A binder for this site on a glutaredoxin family protein from Fundidesulfovibrio faced a mixed surface, where hydrophobic side chains and exposed loop backbone lay beside charged groups. Covering the first can release water favorably, but burying the others without partners is costly. The effects on binding described here, like the structures behind them, were computed rather than measured.

Target sequence: MSKSVKVYALSTCIHCKHCKEYLDQRGQEYDCVYVDRLAGEERNQVLSEIRKVNPGLSFPTVLVDSTVIIGFNKEELDKALEA

Starting nanobody (VHH): QVQLVESGGGVVQTGDSLMLSCTVSGHTGGILAAGWFRQTPRKQREFVAAIEYLDDKTIYGNSVKGRFTVSRDNAKNMVYLRMNSLKPEDTAVYFCAVSEKLYDDMSKPEYYNYWGQGTQVTVSS

The predicted pose of the binder on its target:
């Protein structure tokens, strides 16, 4: 079964870029949401969702199924993708 | 790796205005908030003002509300504090700080990742 991967990111964030590059190198499919490109109620709703799993609201925030990975962390990504 | 340098401090008289600047350099693309704090010798660091980068929401400490304005220039990586109607009790070392995290209330110093060295503001009677 493939993992469901979602990346919450800022378009200006170098760590978000590196995270996406790593997932690309692994051949892992993912959805990416650039929060700084959202506005109004849509952005507020997404921020509220992120705060449920990352109260500090930092980027990237990565969900691999139900596992939350805060920041770009190759080791945690590998563990979650391989579990 | 973010570095902050404050400037614009000095000695002014009661009622004067002064603008502080904070130059933010390094890997700045993940910053979500900037804040100003001030310190006197016998007190804990006091919250002055903050600005949240996603929507430019501003938050002020009660003692400065209505007199101070925080702003930023993203193209220049600058954060500003305009201080109007200065009083002797505003005398302090002023620090700028930034955070790659955005809690609901950015008034606490422990929420900030990077700090400047401070600039002295002295308000004479």
């Amino acid at each position: 079964m493939s993992k469901s991967v979602k990346v919450y990111a800022l378009s200006t964030c170098i760590h978000c870029k590196h995270c996406k590059e790593y997932l690309d190198q692994r051949g892992q499919e993912y959805d990416c949401v650039y929060v700084d490109r959202l506005a109004g109620e849509e952005r507020n709703q997404v921020l509220s969702e992120i705060r449920k799993v990352n109260p500090g609201l930092s980027f990237p925030t990565v969900l691999v199924d139900s596992t939350v990975i805060i920041g770009f962390n190759k080791e945690e990504l590998d563990k979650a993708l391989e579990a | 790796q973010v570095q902050l340098v404050e400037s614009g401090g000095g000695v002014v008289q009661t009622g004067d205005s002064l603008m502080l600047s904070c130059t933010v350099s390094g890997h700045t693309g993940g910053i979500l908030a900037a804040g100003w704090f001030r310190q006197t010798p016998r007190k804990q660091r006091e919250f002055v003002a903050a600005i949240e980068y996603l929507d430019d929401k501003t938050i002020y400490g009660n003692s400065v509300k209505g007199r101070f304005t925080v702003s930023r220039d993203n193209a220049k990586n600058m954060v500003y504090l305009r201080m109007n109607s200065l009083k002797p009790e505003d005398t302090a070392v002023y620090f700028c700080a930034v955070s790659e995290k955005l809690y609901d209330d950015m008034s606490k110093p422990e929420y900030y990742n990077y700090w400047g060295q401070g600039t002295q503001v002295t308000v004479s009677s």

Numbering ran sequentially along each chain, not by an antibody scheme. In the starting model, binder CDR1 lay against target Leu10, Thr12 and Phe59, CDR2 against Asp36, Arg43 and Leu47, and CDR3 against Arg51 and the loop from Pro55 to Leu57. Each trial changed the best design so far, called the parent.

Trial 1 changed binder leucine 32 to glutamine in CDR1, where the leucine rested on target Leu10 and Phe59. This left the nanobody a far weaker predicted binder. No reliable pose emerged, but a polar amide probably suited the hydrophobic patch poorly.

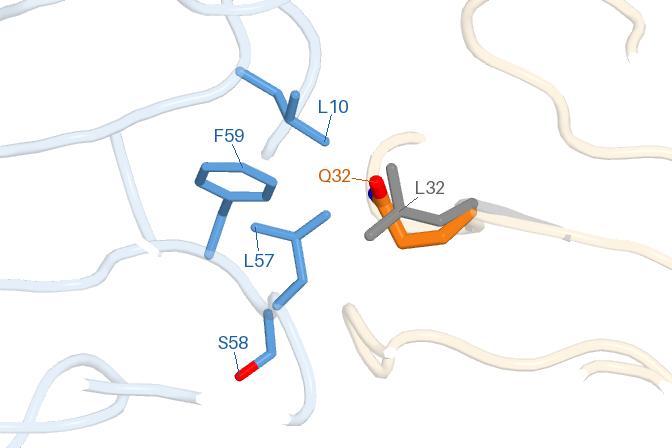
Leucine 32 to glutamine, overlaid on the parent's pose near target Leu10 and Phe59, with the old side chain gray, the new one orange and target residues blue. Only one of the repeated predictions is pictured each time, with dashes for its possible hydrogen bonds; the text counts only contacts that most of the models share.

Trial 2 changed binder tyrosine 103 to arginine in CDR3, replacing a ring that covered target Pro55 and Gly56. With arginine present, the modelled hold loosened. Arg103 only grazed Gly56, and the salt bridge from binder Asp104 to target Arg51 was lost. A flexible, charged chain was probably a poor substitute for a flat ring against proline and glycine.

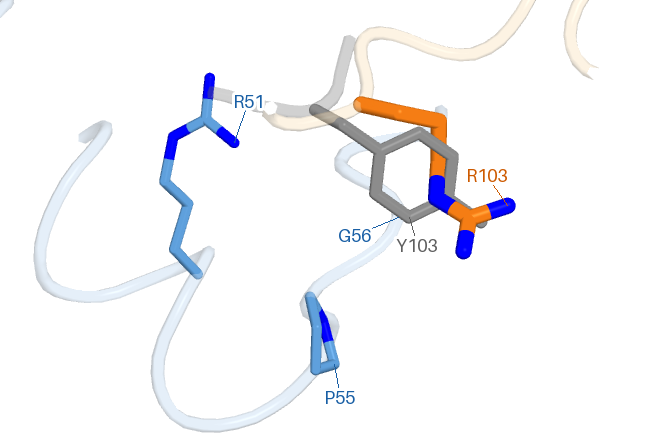
Tyrosine 103 to arginine, beside target Arg51, Pro55 and Gly56.

Trial 3 changed binder tyrosine 103 to glycine, removing the same ring. Predicted affinity fell steeply relative to the parent, and the variant could not be placed with confidence. Glycine offered no side chain to cover the target loop and may also have made CDR3 more mobile.

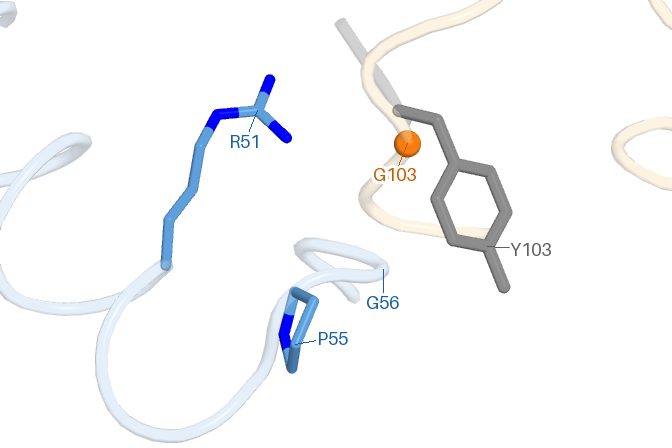
Tyrosine 103 to glycine, overlaid on the parent's pose near target Arg51, Pro55 and Gly56.

Trial 4 changed binder leucine 102 to phenylalanine. This CDR3 leucine contacted target Leu57, while its backbone hydrogen-bonded to Arg51 and to the backbone of Gly56. Computed affinity was greatly diminished, with no dependable pose. The larger, rigid ring may have crowded the loop and disturbed those bonds, which require close approach.

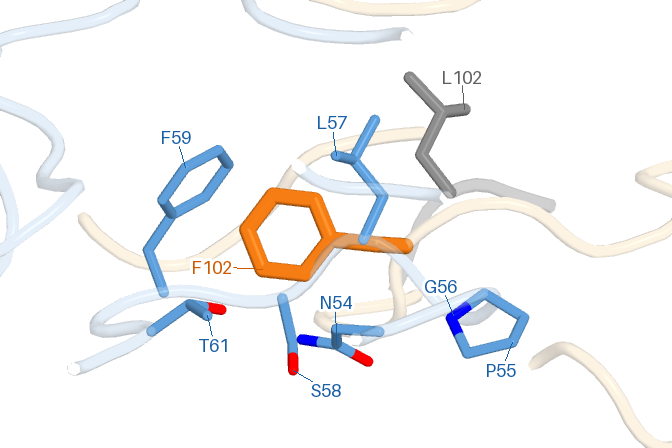
Leucine 102 to phenylalanine, overlaid on the parent's pose beside target Asn54 through Phe59.

Trial 5 changed binder leucine 54 to tyrosine in CDR2. The leucine lay against target Asp36 and Leu47, with a backbone hydrogen bond to Arg43. The change impaired predicted binding. Tyr54 touched all three, hydrogen-bonded to Arg43 and also reached Leu10, Val35, Leu57 and Phe59, but the binder sat differently. Accommodating the ring may have cost more across the interface than the added contacts returned.

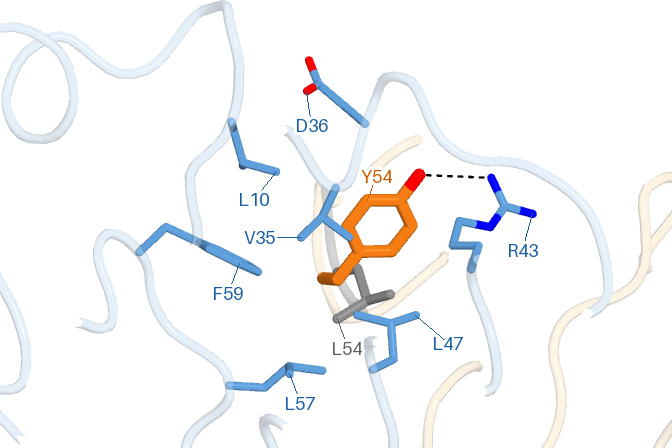
Leucine 54 to tyrosine, with the parent overlaid on the new pose near target Asp36, Arg43, Leu47 and Phe59.

Trial 6 changed binder leucine 32 to isoleucine, at the contact with target Leu10 and Phe59. The result was a much weaker predicted binder with no trustworthy pose. Because size and hydrophobicity were conserved, the likely cause was shape: isoleucine branches closer to the backbone.

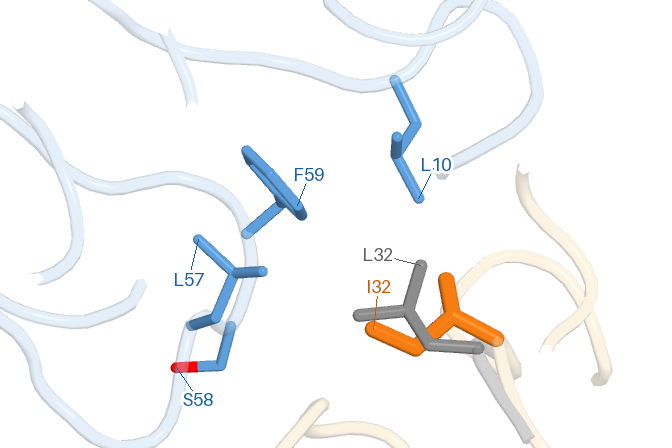
Leucine 32 to isoleucine, overlaid on the parent's pose near target Leu10 and Phe59.

Trial 7 changed binder leucine 32 to phenylalanine, facing the same target pair. With the ring in place, the modelled hold loosened sharply and the pose became uncertain. Together with glutamine and isoleucine, this suggested a nonpolar space fitted closely to leucine.

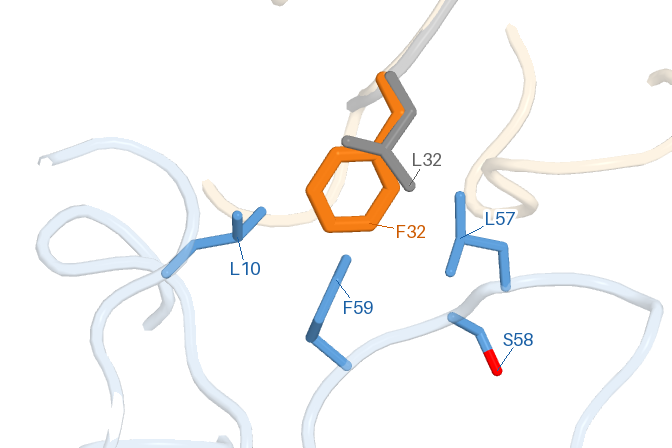
Leucine 32 to phenylalanine, overlaid on the parent's pose near target Leu10 and Phe59.

Trial 8 changed binder aspartate 104 to asparagine in CDR3, where the aspartate formed a salt bridge with target Arg51. Predicted affinity rose, and the variant became the parent. Asn104 made only marginal contact with Arg51, so the contacts did not explain the gain. Possibly the salt bridge had not repaid the cost of stripping water from the carboxylate.

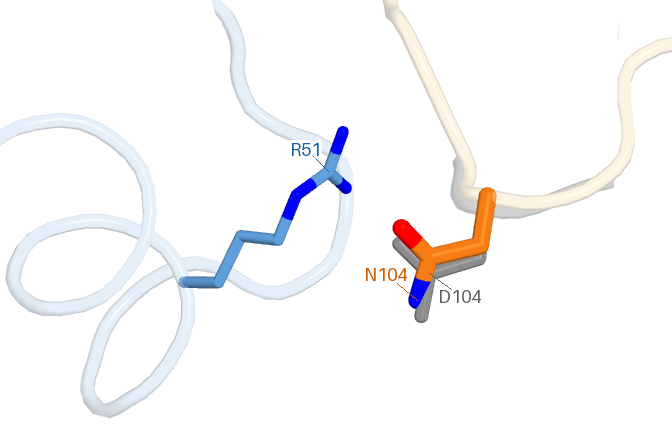
Aspartate 104 to asparagine, beside target Arg51.

Trial 9 changed binder tyrosine 103 to tryptophan, over target Pro55 and Gly56. Computed affinity improved, and the change was carried forward with Asn104. Trp103 kept both contacts, and binder Leu102 gained a backbone-to-backbone hydrogen bond with target Leu57. Unlike arginine or glycine, the broad indole preserved an aromatic face, which may have seated CDR3 better along the loop.

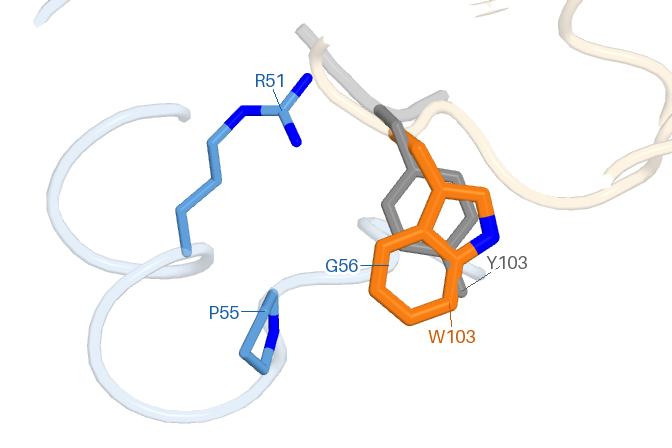
Tyrosine 103 to tryptophan, beside target Arg51, Pro55 and Gly56.

Trial 10 changed binder asparagine 104 to glutamate, replacing a residue that just brushed target Arg51. This severely impaired predicted binding and left no reliable pose. Both acids had now fared worse than asparagine, suggesting that negative charge was unhelpful here despite the nearby arginine. Glutamate's extra length may have added to the penalty.

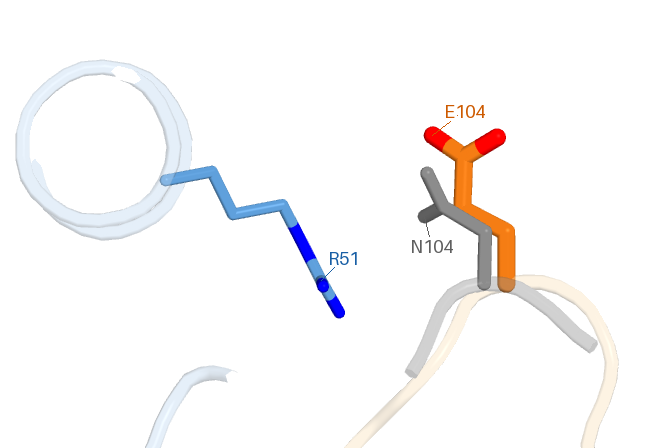
Asparagine 104 to glutamate, overlaid on the parent's pose near target Arg51.

Trial 11 changed binder lysine 108 to arginine, at a CDR3 position with no persistent target contact. The variant was predicted to be about as good a binder, and the parent was kept. Arginine likewise found no lasting partner, so exchanging these positive residues probably altered little.

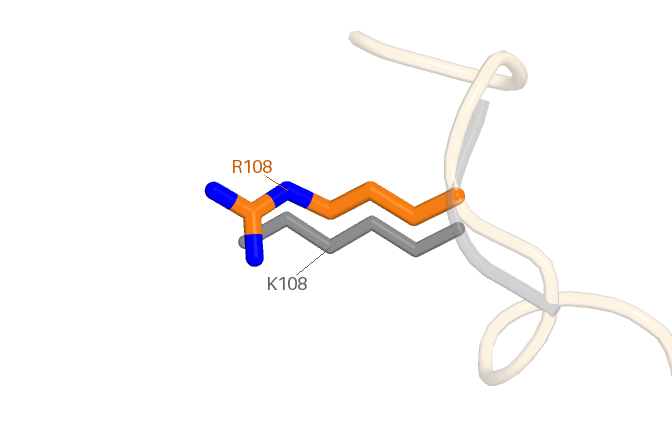
Lysine 108 to arginine, with no target residue near enough to be drawn.

Trial 12 changed binder aspartate 55 to tyrosine in CDR2, where the aspartate lightly touched target Arg43. The modelled hold stayed about the same, and the change was not adopted. Tyr55 lay against target Arg43 and Leu47 and hydrogen-bonded to Asn44, while binder Leu54 lost its contact with target Asp36. The gains and the loss may have cancelled.

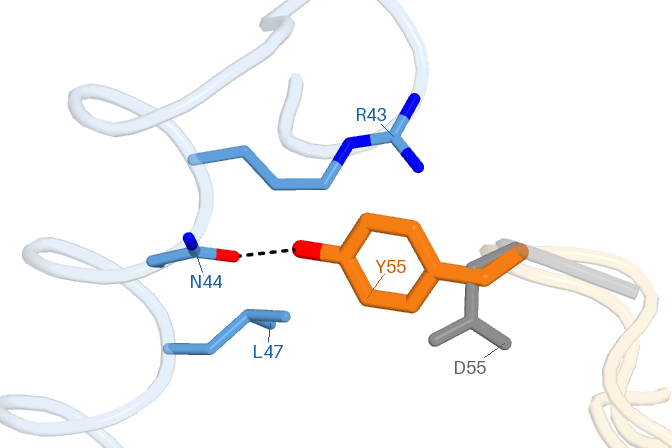
Aspartate 55 to tyrosine, beside target Arg43, Asn44 and Leu47.

Trial 13 changed binder leucine 54 to lysine, at the contact with target Asp36, Arg43 and Leu47. Predicted affinity fell far below the parent's, with no convincing pose. Although lysine could in principle pair with Asp36, a positive charge near Arg43 and the hydrophobic Leu47 was probably unfavorable.

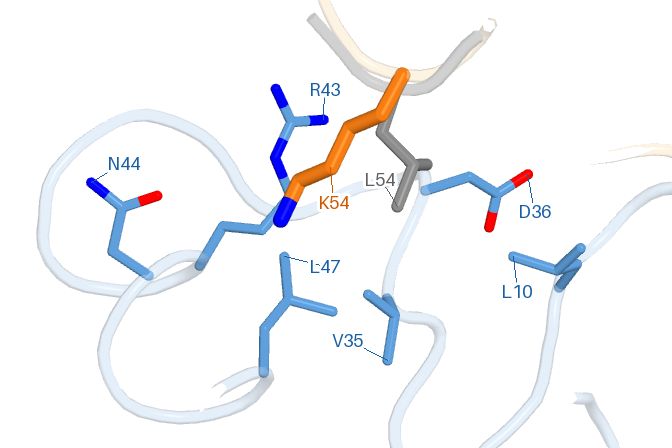
Leucine 54 to lysine, overlaid on the parent's pose near target Asp36, Arg43 and Leu47.

Trial 14 changed binder leucine 54 to isoleucine, among the same target neighbors. Computed affinity was heavily diminished, and the placement was unreliable. With tyrosine and lysine also disfavored, the position appeared to depend on leucine's shape as well as its nonpolar character.

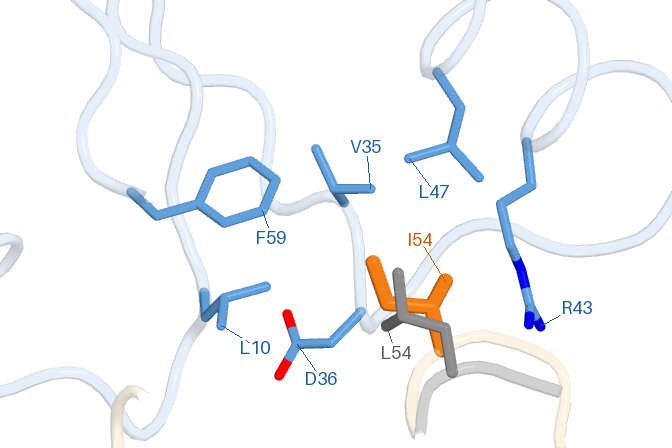
Leucine 54 to isoleucine, near target Asp36, Arg43 and Leu47.

Trial 15 changed binder leucine 32 to isoleucine against target Leu10 and Phe59, this time in the parent carrying Trp103 and Asn104. It again greatly impaired predicted binding and gave no dependable pose. The improved CDR3 apparently could not compensate for altered branching in CDR1.

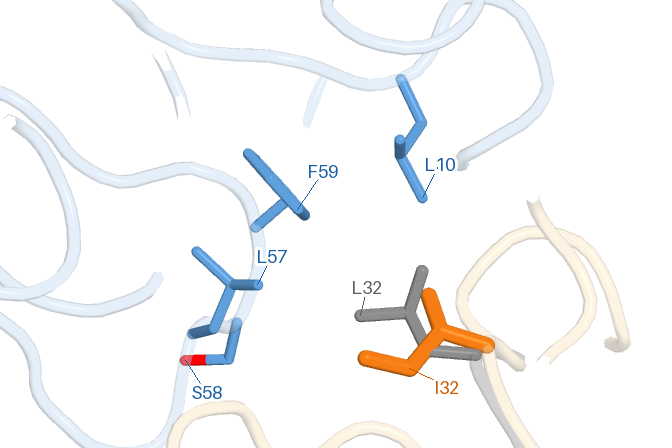
Leucine 32 to isoleucine, overlaid on the parent's pose near target Leu10, Leu57, Ser58 and Phe59.

Trial 16 changed binder lysine 101 to isoleucine in CDR3, where the lysine skimmed target Gly56, Leu57 and Ser58. This left a far weaker predicted binder whose pose was uncertain. Such light contacts did not explain the loss, although a β-branched residue might have distorted the backbone leading into binder Leu102.

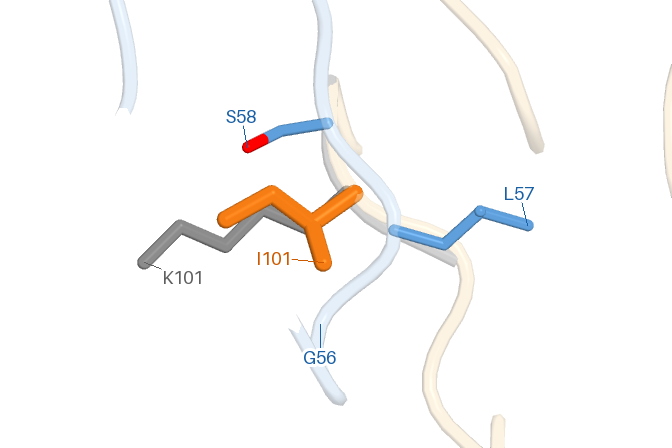
Lysine 101 to isoleucine, overlaid on the parent's pose near target Gly56, Leu57 and Ser58.

Trial 17 changed binder leucine 102 to lysine. The leucine rested on target Leu57, and its backbone bonded to Arg51, Gly56 and Leu57. With lysine present, the modelled hold loosened drastically, and no credible pose remained. Burying a charge was probably costly, and the earlier phenylalanine result suggested that hydrophobicity without the matching shape was also insufficient.

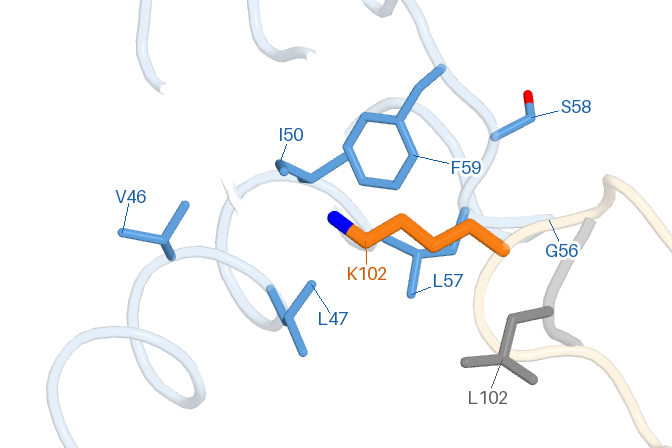
Leucine 102 to lysine, overlaid on the parent's pose near target Leu47, Ile50, Gly56 and Leu57.

The best design was that of trial 9, combining aspartate 104 to asparagine with tyrosine 103 to tryptophan. It was predicted to bind far better than the starting nanobody, with moderate confidence in its modelled interface.

Final sequence: QVQLVESGGGVVQTGDSLMLSCTVSGHTGGILAAGWFRQTPRKQREFVAAIEYLDDKTIYGNSVKGRFTVSRDNAKNMVYLRMNSLKPEDTAVYFCAVSEKLWNDMSKPEYYNYWGQGTQVTVSS

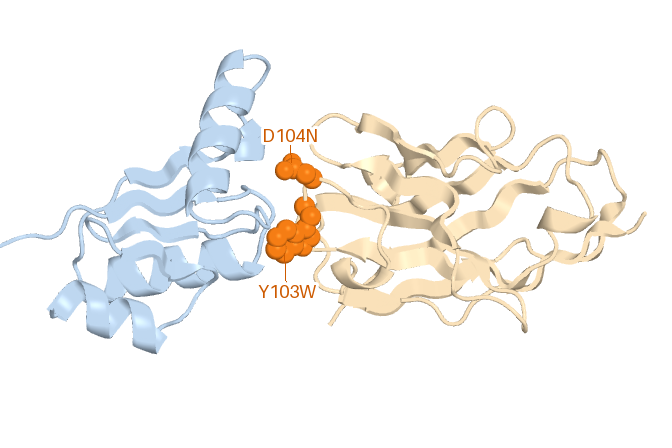
The final complex, with the target pale blue, the binder pale orange and the changed side chains, Trp103 and Asn104, as orange spheres.

The predictions favored an interface carried by three binder leucines and an aromatic ring. Leu32 met target Leu10 and Phe59, Leu54 met Asp36 and Leu47, and Leu102 met Leu57. At binder position 103, tryptophan was the best residue tried over target Pro55 and Gly56. The binder's backbone supplied the hydrogen bonds, from Gly29 to target Thr12, from Leu54 to Arg43, and from Leu102 to Arg51, Gly56 and Leu57. Binder His27 also contacted target Ile14 but, like Gly29, was never varied.

Beside this core, the predictions favored neutral asparagine over either acid at binder position 104, and lysine over isoleucine at 101, while the changes at 55 and 108 made little difference. They argued against removing the ring at 103 and against the polar, charged, aromatic or β-branched replacements tried for the leucines. At this site, close shape matching appeared a better guide to predicted affinity than extra contacts or an available salt bridge.